Scientist: A tryptophan stands out on one helix of this site, a broad aromatic surface among charged neighbors. The target is a DUF309 domain-containing protein from Alphaproteobacteria.

Its sequence is: MHIAIRTRLLPDRALPRYAYLPGKFAHPIRDPAGHSFENGHDPEITSPSDDFVWGADLFNQGYYWEAHEAWELLWQQAGKATPERLFYKALILLAAAGVKLREGKPRPASRHYGRAAAHLRAVQERGGYETGLTLTVEELIKQIDQIPSVTPPRSCEPQVVFSFLVLPSGRL

The starting design, a 65-residue minibinder, is: QTYPEVIARLQRAARRAPYATDLRGAFEELRFLWFQADSGSDTDEEVDEADRVLLEGVAILRRRQ

Co-folded model of the target and the binder:
Amino acid sequence: MHIAIRTRLLPDRALPRYAYLPGKFAHPIRDPAGHSFENGHDPEITSPSDDFVWGADLFNQGYYWEAHEAWELLWQQAGKATPERLFYKALILLAAAGVKLREGKPRPASRHYGRAAAHLRAVQERGGYETGLTLTVEELIKQIDQIPSVTPPRSCEPQVVFSFLVLPSGRL
Amino acid sequence: QTYPEVIARLQRAARRAPYATDLRGAFEELRFLWFQADSGSDTDEEVDEADRVLLEGVAILRRRQ
């Protein structure tokens, strides 16, 4: 049992039927059996605050592909060459690393979270950024640097692979 | 699929974005290919190229809506 109990951020919003793993589940959006087939992405539909908190809730519950998809919309809309874009890319890379860890691929995962830390360091070089999380950029870098090199057991069940939480500071 | 194959598919999908008749489908295809390219990438350069192609394609589709 690798599931730690983590408080839901949006407790009234149901988690997807499964946490996607390539090759193990129907693609959530492309496959008619996918958990989000009816709701596919719409480029004009955006809810930045909802996507940020929803992505965090998904990430904290082991739904890494789904967190990646939620946060990608924020990244797409962030201004070119801004600290905001670098920050959201770092979150996306962490989510992608989570997918890789669930796939039992620690080397690709470490490339992704290493690159996430590099993006956050670039944010610091540009004078910092208010993350909207309880963690600062510096604290998030420290959490990434502490990610163990061990491979978690592979599982089709949703599986938390990071010890830290992504907590929006305004959720209270 | 290998990174060269997937990035080529992503680039073609982005080039077709101005002419797509199914905007939702085009958006979903770009994001699907992008994630595949990211999953197969070995270098920062490969990741950056996939990102640029995705962002250009999505920007075109958003302007058409």

How do they meet?

Colleague: That tryptophan is the target's Trp75, contacted by binder Trp34 from helix 2 and Asp51, Leu54 and Leu55 from helix 3. Binder Arg31 pairs with target Glu69 and Glu72, while binder Asp42 and Asp44 pair with target Arg111 and Arg115. All the structures and outcomes here are computed predictions about the interface, not measurements.

Scientist: What happens if the binder's glutamate 28 goes to phenylalanine and aspartate 44 to glutamine?

Colleague: That candidate ranks lower than the start. Phe28 keeps the contact with target Ile29, while Gln44 rests against target Arg115 without the old salt bridge. Binder Arg31 also loses its hydrogen bond to the target's Glu69 backbone, and binder Phe35 leaves target Val99. Neither mutation can be blamed separately.

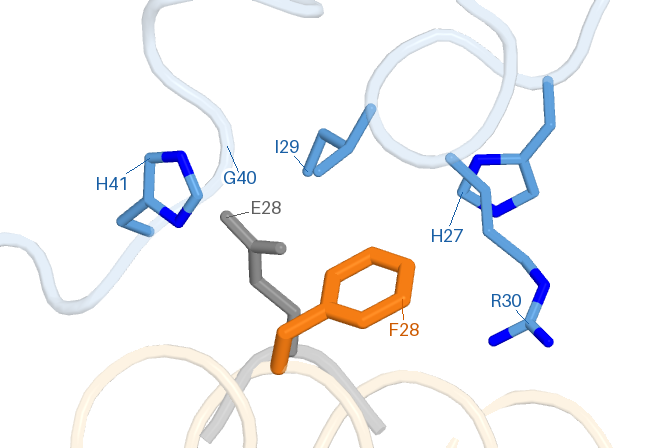
Glutamate 28 to phenylalanine near target Ile29, with the old side chain gray, the new one orange and target residues blue. Each close-up shows one of several predicted models, with close polar atoms joined by dashes; only those that persist from model to model count as bonds in the text.

Scientist: And serine 39 to leucine, in helix 2?

Colleague: It comes out behind in the prediction. Serine's backbone hydrogen bond with target Lys100 gives way to packing against Ala96 and Lys100. Binder Asp38 gains a backbone hydrogen bond with target His112, but the same Arg31 and Phe35 contacts disappear, perhaps outweighing the gains in this setting.

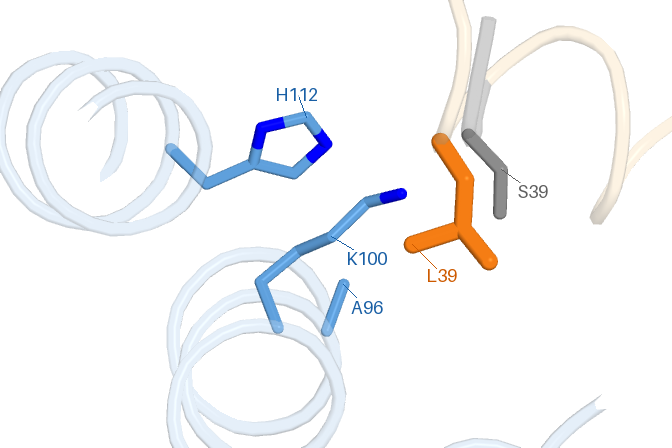
Serine 39 to leucine beside target Ala96, Lys100 and His112.

Scientist: How about aspartate 38 to threonine, valine 47 to aspartate and aspartate 51 to tryptophan?

Colleague: The calculation strongly disfavors them and cannot place the binder reliably. In the start, Val47 lies against target Arg115, and Asp51 contacts target Trp75 while pairing with Lys89. Tryptophan cannot keep that salt bridge, which is one possible cause among several.

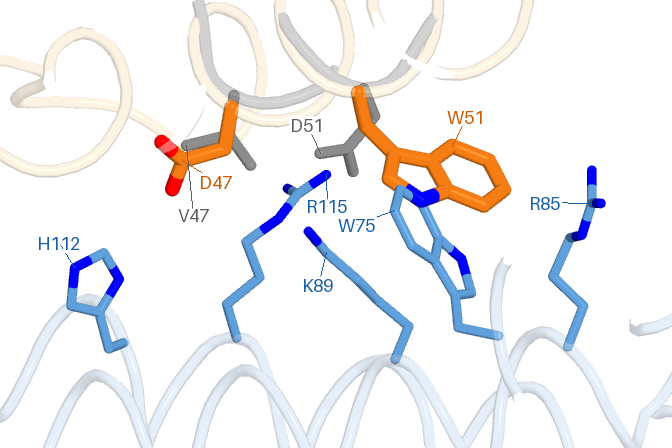
Valine 47 to aspartate and aspartate 51 to tryptophan, overlaid on the earlier pose near target Trp75, Lys89 and Arg115.

Scientist: What does glutamate 28 to leucine do?

Colleague: It ranks about level with the start, which remains the current lead. Either side chain touches target Ile29, suggesting that this contact needs no charge. Binder Arg31 loses its bond to the target's Glu69 backbone without an evident net cost.

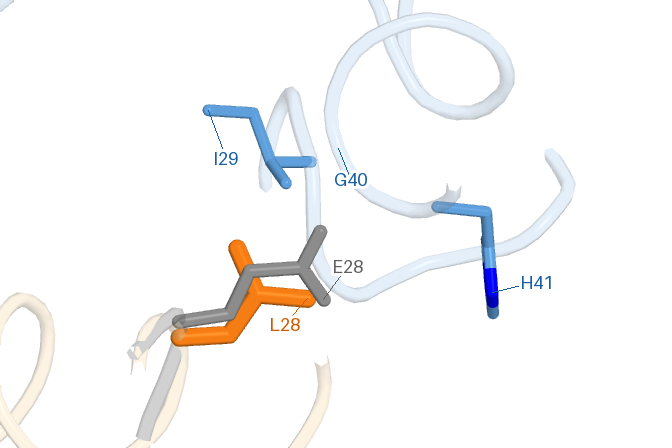
Glutamate 28 to leucine beside target Ile29, Gly40 and His41.

Scientist: And phenylalanine 27 to valine with phenylalanine 32 to tyrosine?

Colleague: The modelled interaction gets weaker. Tyr32 preserves the packing against target His27 and Arg30, but Val27 loses the ring's contacts with His41 and Pro43 in a target loop. Valine's shorter reach may matter, though it is not tested alone.

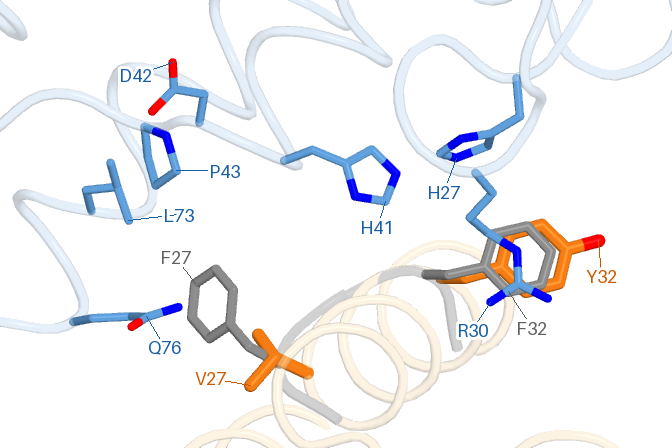
Phenylalanine 27 to valine and phenylalanine 32 to tyrosine, with target His27, Arg30, His41 and Pro43.

Scientist: What about arginine 24 to asparagine with phenylalanine 27 to threonine?

Colleague: This pair is predicted to diminish binding. Asn24 touches target Pro43 but gives up the salt bridge to target Asp42, and Thr27 finds no lasting partner. A new salt bridge between binder Glu29 and target Arg30 apparently does not compensate.

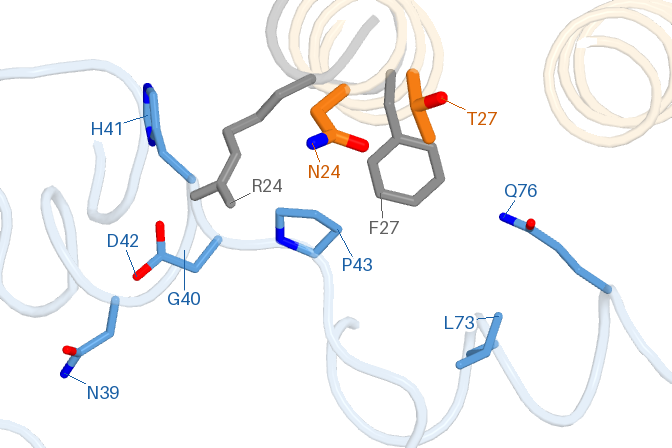
Arginine 24 to asparagine and phenylalanine 27 to threonine near target His41, Asp42 and Pro43.

Scientist: Suppose we take arginine 24 to leucine, phenylalanine 27 to aspartate and aspartate 48 to tryptophan.

Colleague: That ranks far lower, with no dependable placement. Asp48 has no stable contact to lose, but the other mutations remove the partner of target Asp42 and put an acid nearby. Repulsion is plausible, though unconfirmed.

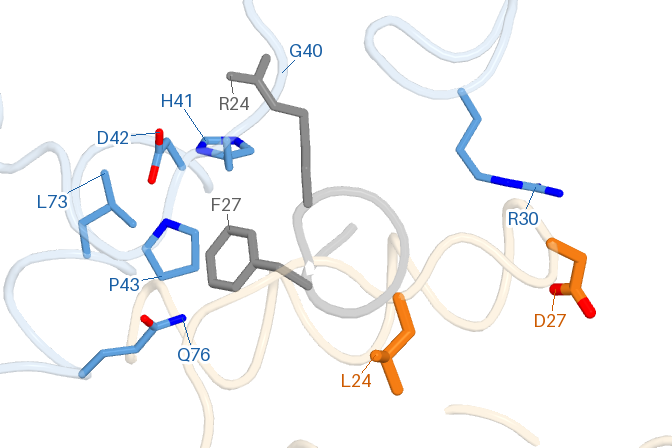
Arginine 24 to leucine and phenylalanine 27 to aspartate, overlaid on the earlier pose by target His41, Asp42 and Pro43.

Scientist: And aspartate 38 to isoleucine?

Colleague: It comes out far ahead in the prediction and becomes the current lead. Aspartate grazes target Ala96 and His112; isoleucine brushes Lys89, Ile92 and His112. Binder Phe35 trades target Val99 for Ala96, binder Ser39 gains a backbone hydrogen bond with target His112, and binder Trp34 leaves target His68. The direct contacts are light, so the benefit may come from removing a charge beside a nonpolar patch.

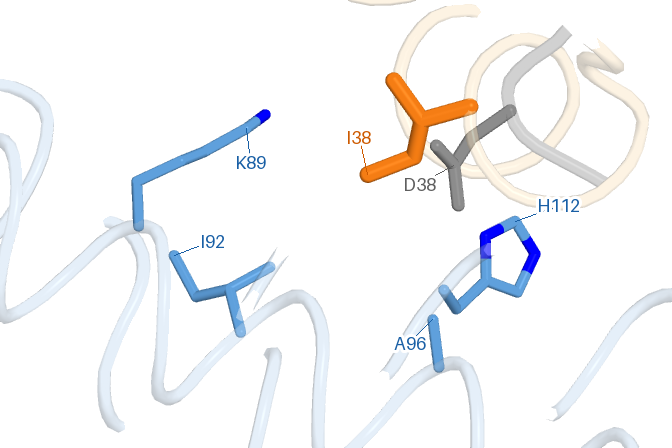
Aspartate 38 to isoleucine among target Lys89, Ile92, Ala96 and His112.

Scientist: From there, what about tryptophan 34 to leucine, isoleucine 38 to asparagine and leucine 54 to isoleucine?

Colleague: The candidate falls far behind in the prediction, and its position is uncertain. In the current lead, Trp34 spans target Glu72, Trp75 and Ile92, and Leu54 also meets Trp75. Reshaping both while making position 38 polar may spoil the hydrophobic fit.

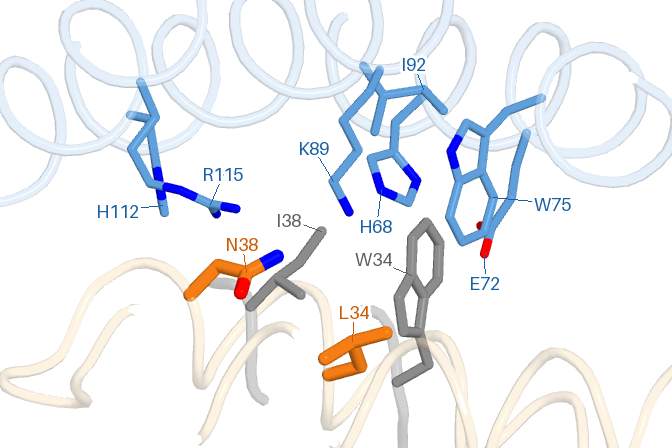
Tryptophan 34 to leucine and isoleucine 38 to asparagine near target Glu72, Trp75 and Ile92.

Scientist: How does glutamate 29 to arginine fare?

Colleague: It is disfavored by the calculation. The glutamate only skims target Arg30, but its replacement brings a positive charge close to that arginine. Repulsion probably explains why such a marginal position matters.

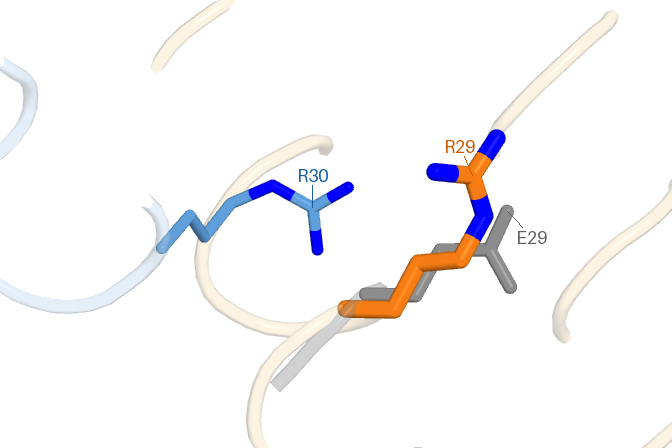
Glutamate 29 to arginine beside target Arg30.

Scientist: And phenylalanine 32 to glycine, aspartate 51 to tryptophan and leucine 55 to threonine?

Colleague: Predicted binding drops sharply, leaving no trustworthy arrangement. The original side chains meet target His27 and Arg30, Trp75 and Lys89, and Trp75 and Gln76, respectively. Glycine could also loosen helix 2, but these effects cannot be separated.

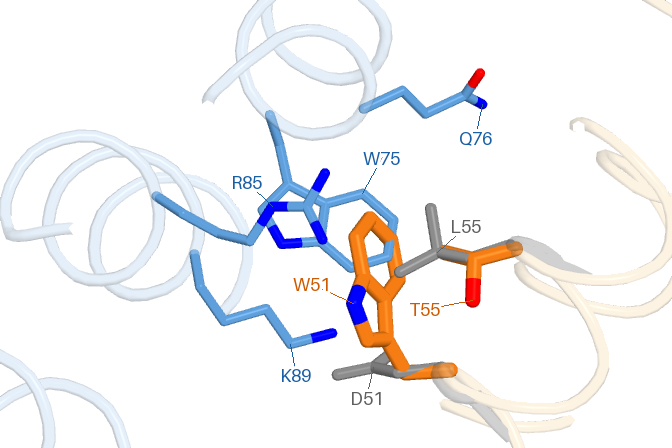
Aspartate 51 to tryptophan and leucine 55 to threonine, overlaid on the earlier pose near target Trp75, Gln76 and Lys89.

Scientist: What about serine 39 to leucine, aspartate 42 to glycine and aspartate 44 to glycine?

Colleague: The modelled interaction gets much stronger, making this the current lead. Leu39 keeps the backbone hydrogen bond with target His112 and adds packing against Ala96, Val99 and Lys100. Binder Ile38 gains a backbone bond with His112 too. The glycines surrender the salt bridges to target Arg111 and Arg115. Since Leu39 alone sets the starting design back, its value may depend on Ile38 or a more flexible loop.

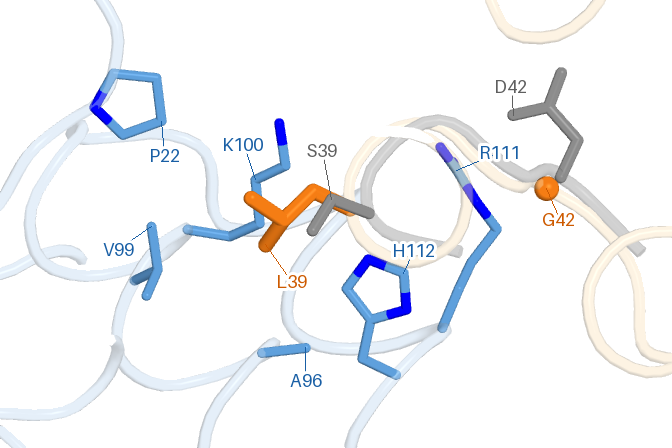
Serine 39 to leucine and aspartate 42 to glycine, with target Ala96, Val99, Lys100 and Arg111.

Scientist: Then arginine 31 to histidine, phenylalanine 35 to tyrosine and glycine 42 to tyrosine?

Colleague: Together they rank far lower, and the binder's placement is unresolved. Histidine is unlikely to replace Arg31's salt bridges to target Glu69 and Glu72. Tyr35 adds a hydroxyl where phenylalanine nestles among target Trp65, His68, Ile92 and Ala96, and Tyr42 adds bulk to the loop. Any of these could contribute.

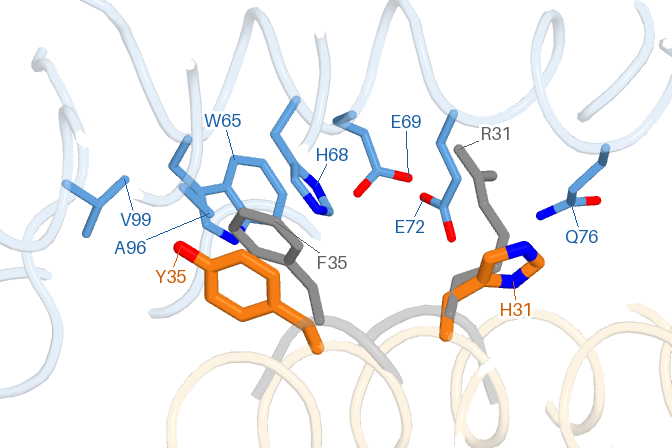
Arginine 31 to histidine and phenylalanine 35 to tyrosine near target Trp65, His68, Glu69 and Glu72.

Scientist: What does isoleucine 38 to serine do?

Colleague: It is predicted to diminish binding greatly. Ser38 hydrogen-bonds to target His68 in place of the backbone bond with His112. Binder Trp34 and Leu55 gain contacts with target His68 and Gln76, respectively, but binder Trp34 and Phe35 both lose target Ile92, and Phe35 also loses Ala96. Isoleucine seems to support the nonpolar packing around it.

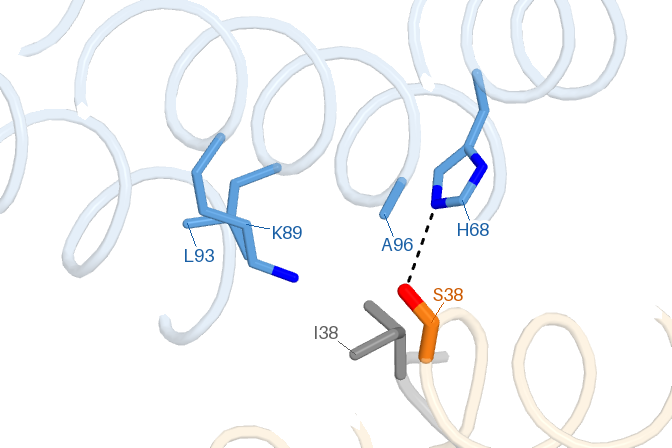
Isoleucine 38 to serine among target His68, Lys89, Leu93 and Ala96.

Scientist: And threonine 43 to serine with glycine 44 to serine?

Colleague: The prediction is essentially unchanged, so the current lead stays. Both positions, where the loop enters helix 3, only brush target Arg115 before and after. Binder Gly25 gains a backbone hydrogen bond with target Arg30, to no clear advantage.

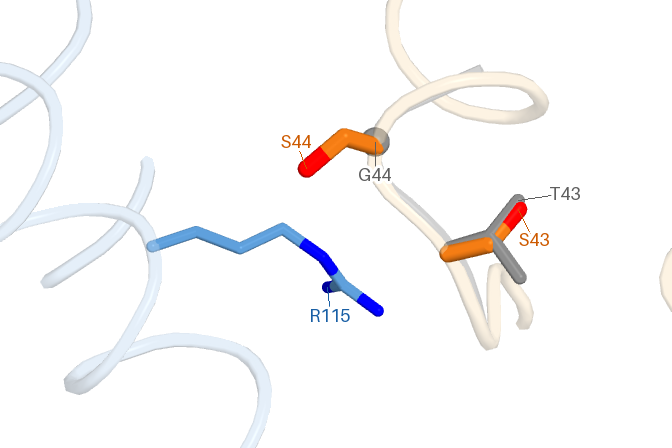
Threonine 43 to serine and glycine 44 to serine beside target Arg115.

Scientist: How about tyrosine 3 to phenylalanine, threonine 43 to serine and glycine 44 to proline?

Colleague: That candidate roughly ties and is not kept. Position 3, in helix 1, makes no lasting contact, and position 43 still grazes target Arg115. Pro44 settles against that arginine, and binder Arg31 regains its bond to the target's Glu69 backbone. Position 44 apparently does not need glycine's flexibility.

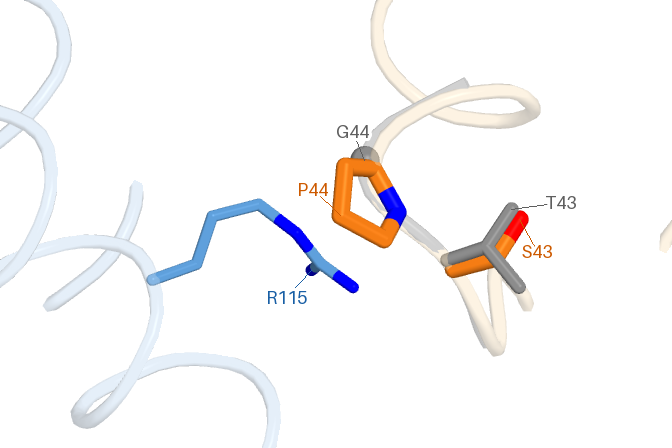
Glycine 44 to proline and threonine 43 to serine beside target Arg115.

Scientist: What happens with valine 47 to lysine?

Colleague: The modelled interaction becomes much weaker. The contact with target Arg115 disappears and the binder shifts. Its Phe35 leaves target Ile92, and its Ile38 and Leu39 lose their backbone bonds with target His112. A long, positive side chain probably fits poorly against the arginine.

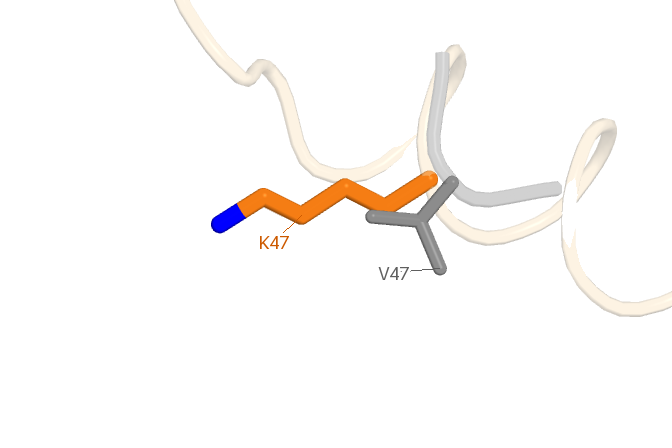
Valine 47 to lysine, with the old binder overlaid on the new pose and no target residue near enough to draw.

Scientist: And phenylalanine 27 to tyrosine with glycine 42 to glutamine?

Colleague: The pair is predicted to boost binding and becomes the current lead. Phe27 has no persistent contact by this stage, and Tyr27 just reaches target Gln76. Where glycine only skims the target's arginines, Gln42 lies against Arg111 and makes a backbone hydrogen bond with Arg115. Binder Trp34 and Gln36 pick up target His68 and Trp65, respectively. Binder Arg31 swaps its salt bridge with target Glu69 for a bond to that residue's backbone, and binder Ile38 loses its bond with target His112. Neither mutation earns the credit alone.

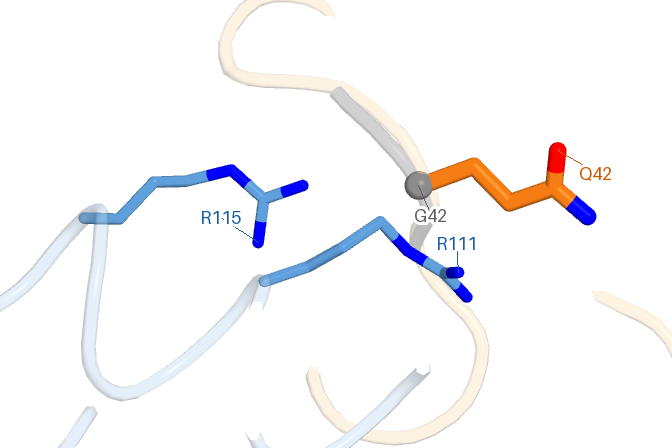
Glycine 42 to glutamine beside target Arg111 and Arg115.

Scientist: What about tryptophan 34 to arginine?

Colleague: It ranks about the same and is not carried forward. Arg34 still meets target Trp75 and forms a salt bridge with Glu72, but loses His68 and Ile92 and approaches the positive Lys89. Binder Tyr27, Phe32 and Phe35 gain contacts with target Gln76, Pro28 and Ala95, respectively, while binder Gln36 leaves target Trp65. Gains and losses seem to cancel.

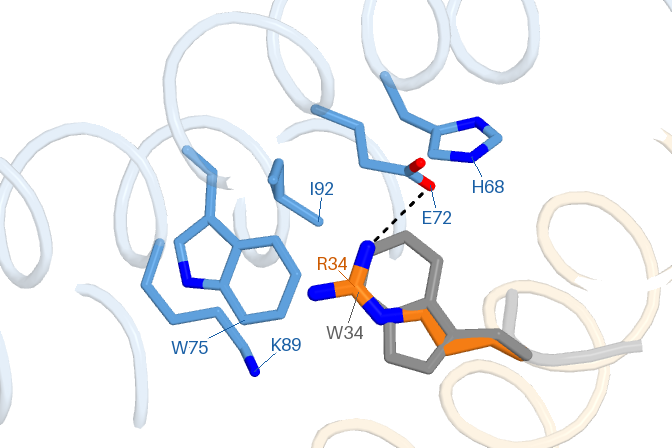
Tryptophan 34 to arginine among target His68, Glu72, Trp75, Lys89 and Ile92.

Scientist: Which candidate is best overall?

Colleague: The one carrying Tyr27, Ile38, Leu39, Gln42 and Gly44. It ranks far above the start, with a confidently predicted interface.

Its sequence is: QTYPEVIARLQRAARRAPYATDLRGAYEELRFLWFQAILGSQTGEEVDEADRVLLEGVAILRRRQ

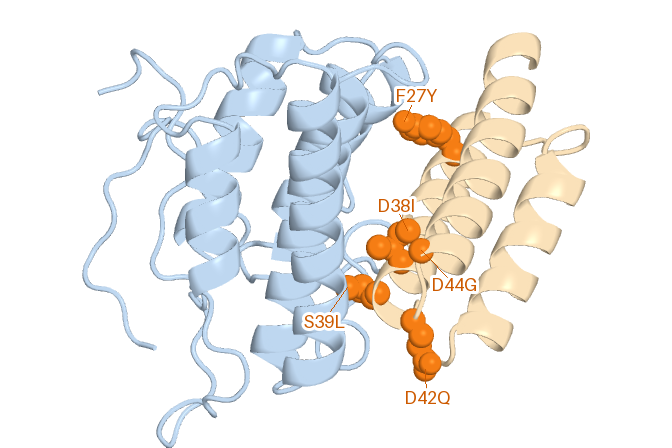
The final complex, with the target pale blue, the binder pale orange and side chains that differ from the start as orange spheres.

Scientist: So what does this target want from a binder?

Colleague: The predictions favor a nonpolar face on helix 2, with Phe35, Ile38 and Leu39 toward the target's Trp65, Ile92, Ala96 and Val99. Ile38 has the clearest support, far outranking aspartate and serine, while Leu39 is favored only in combination. Around target Trp75, the best candidate keeps Leu54, Leu55 and Trp34, although arginine serves about as well at 34. It also matches charges, with binder Arg31 against target Glu72 and binder Asp51 against target Lys89, though neither is tested alone.

At the edges, the favored binders keep aromatic rings at 27 and 32 and a compact, nonpolar Val47 against target Arg115. Positions 42 and 44 can do without acids, and 28 and 43 tolerate some change. The calculations argue against a small polar or acidic residue at 38, and against positive charges at 29 or 47, where the binder faces the target's arginines.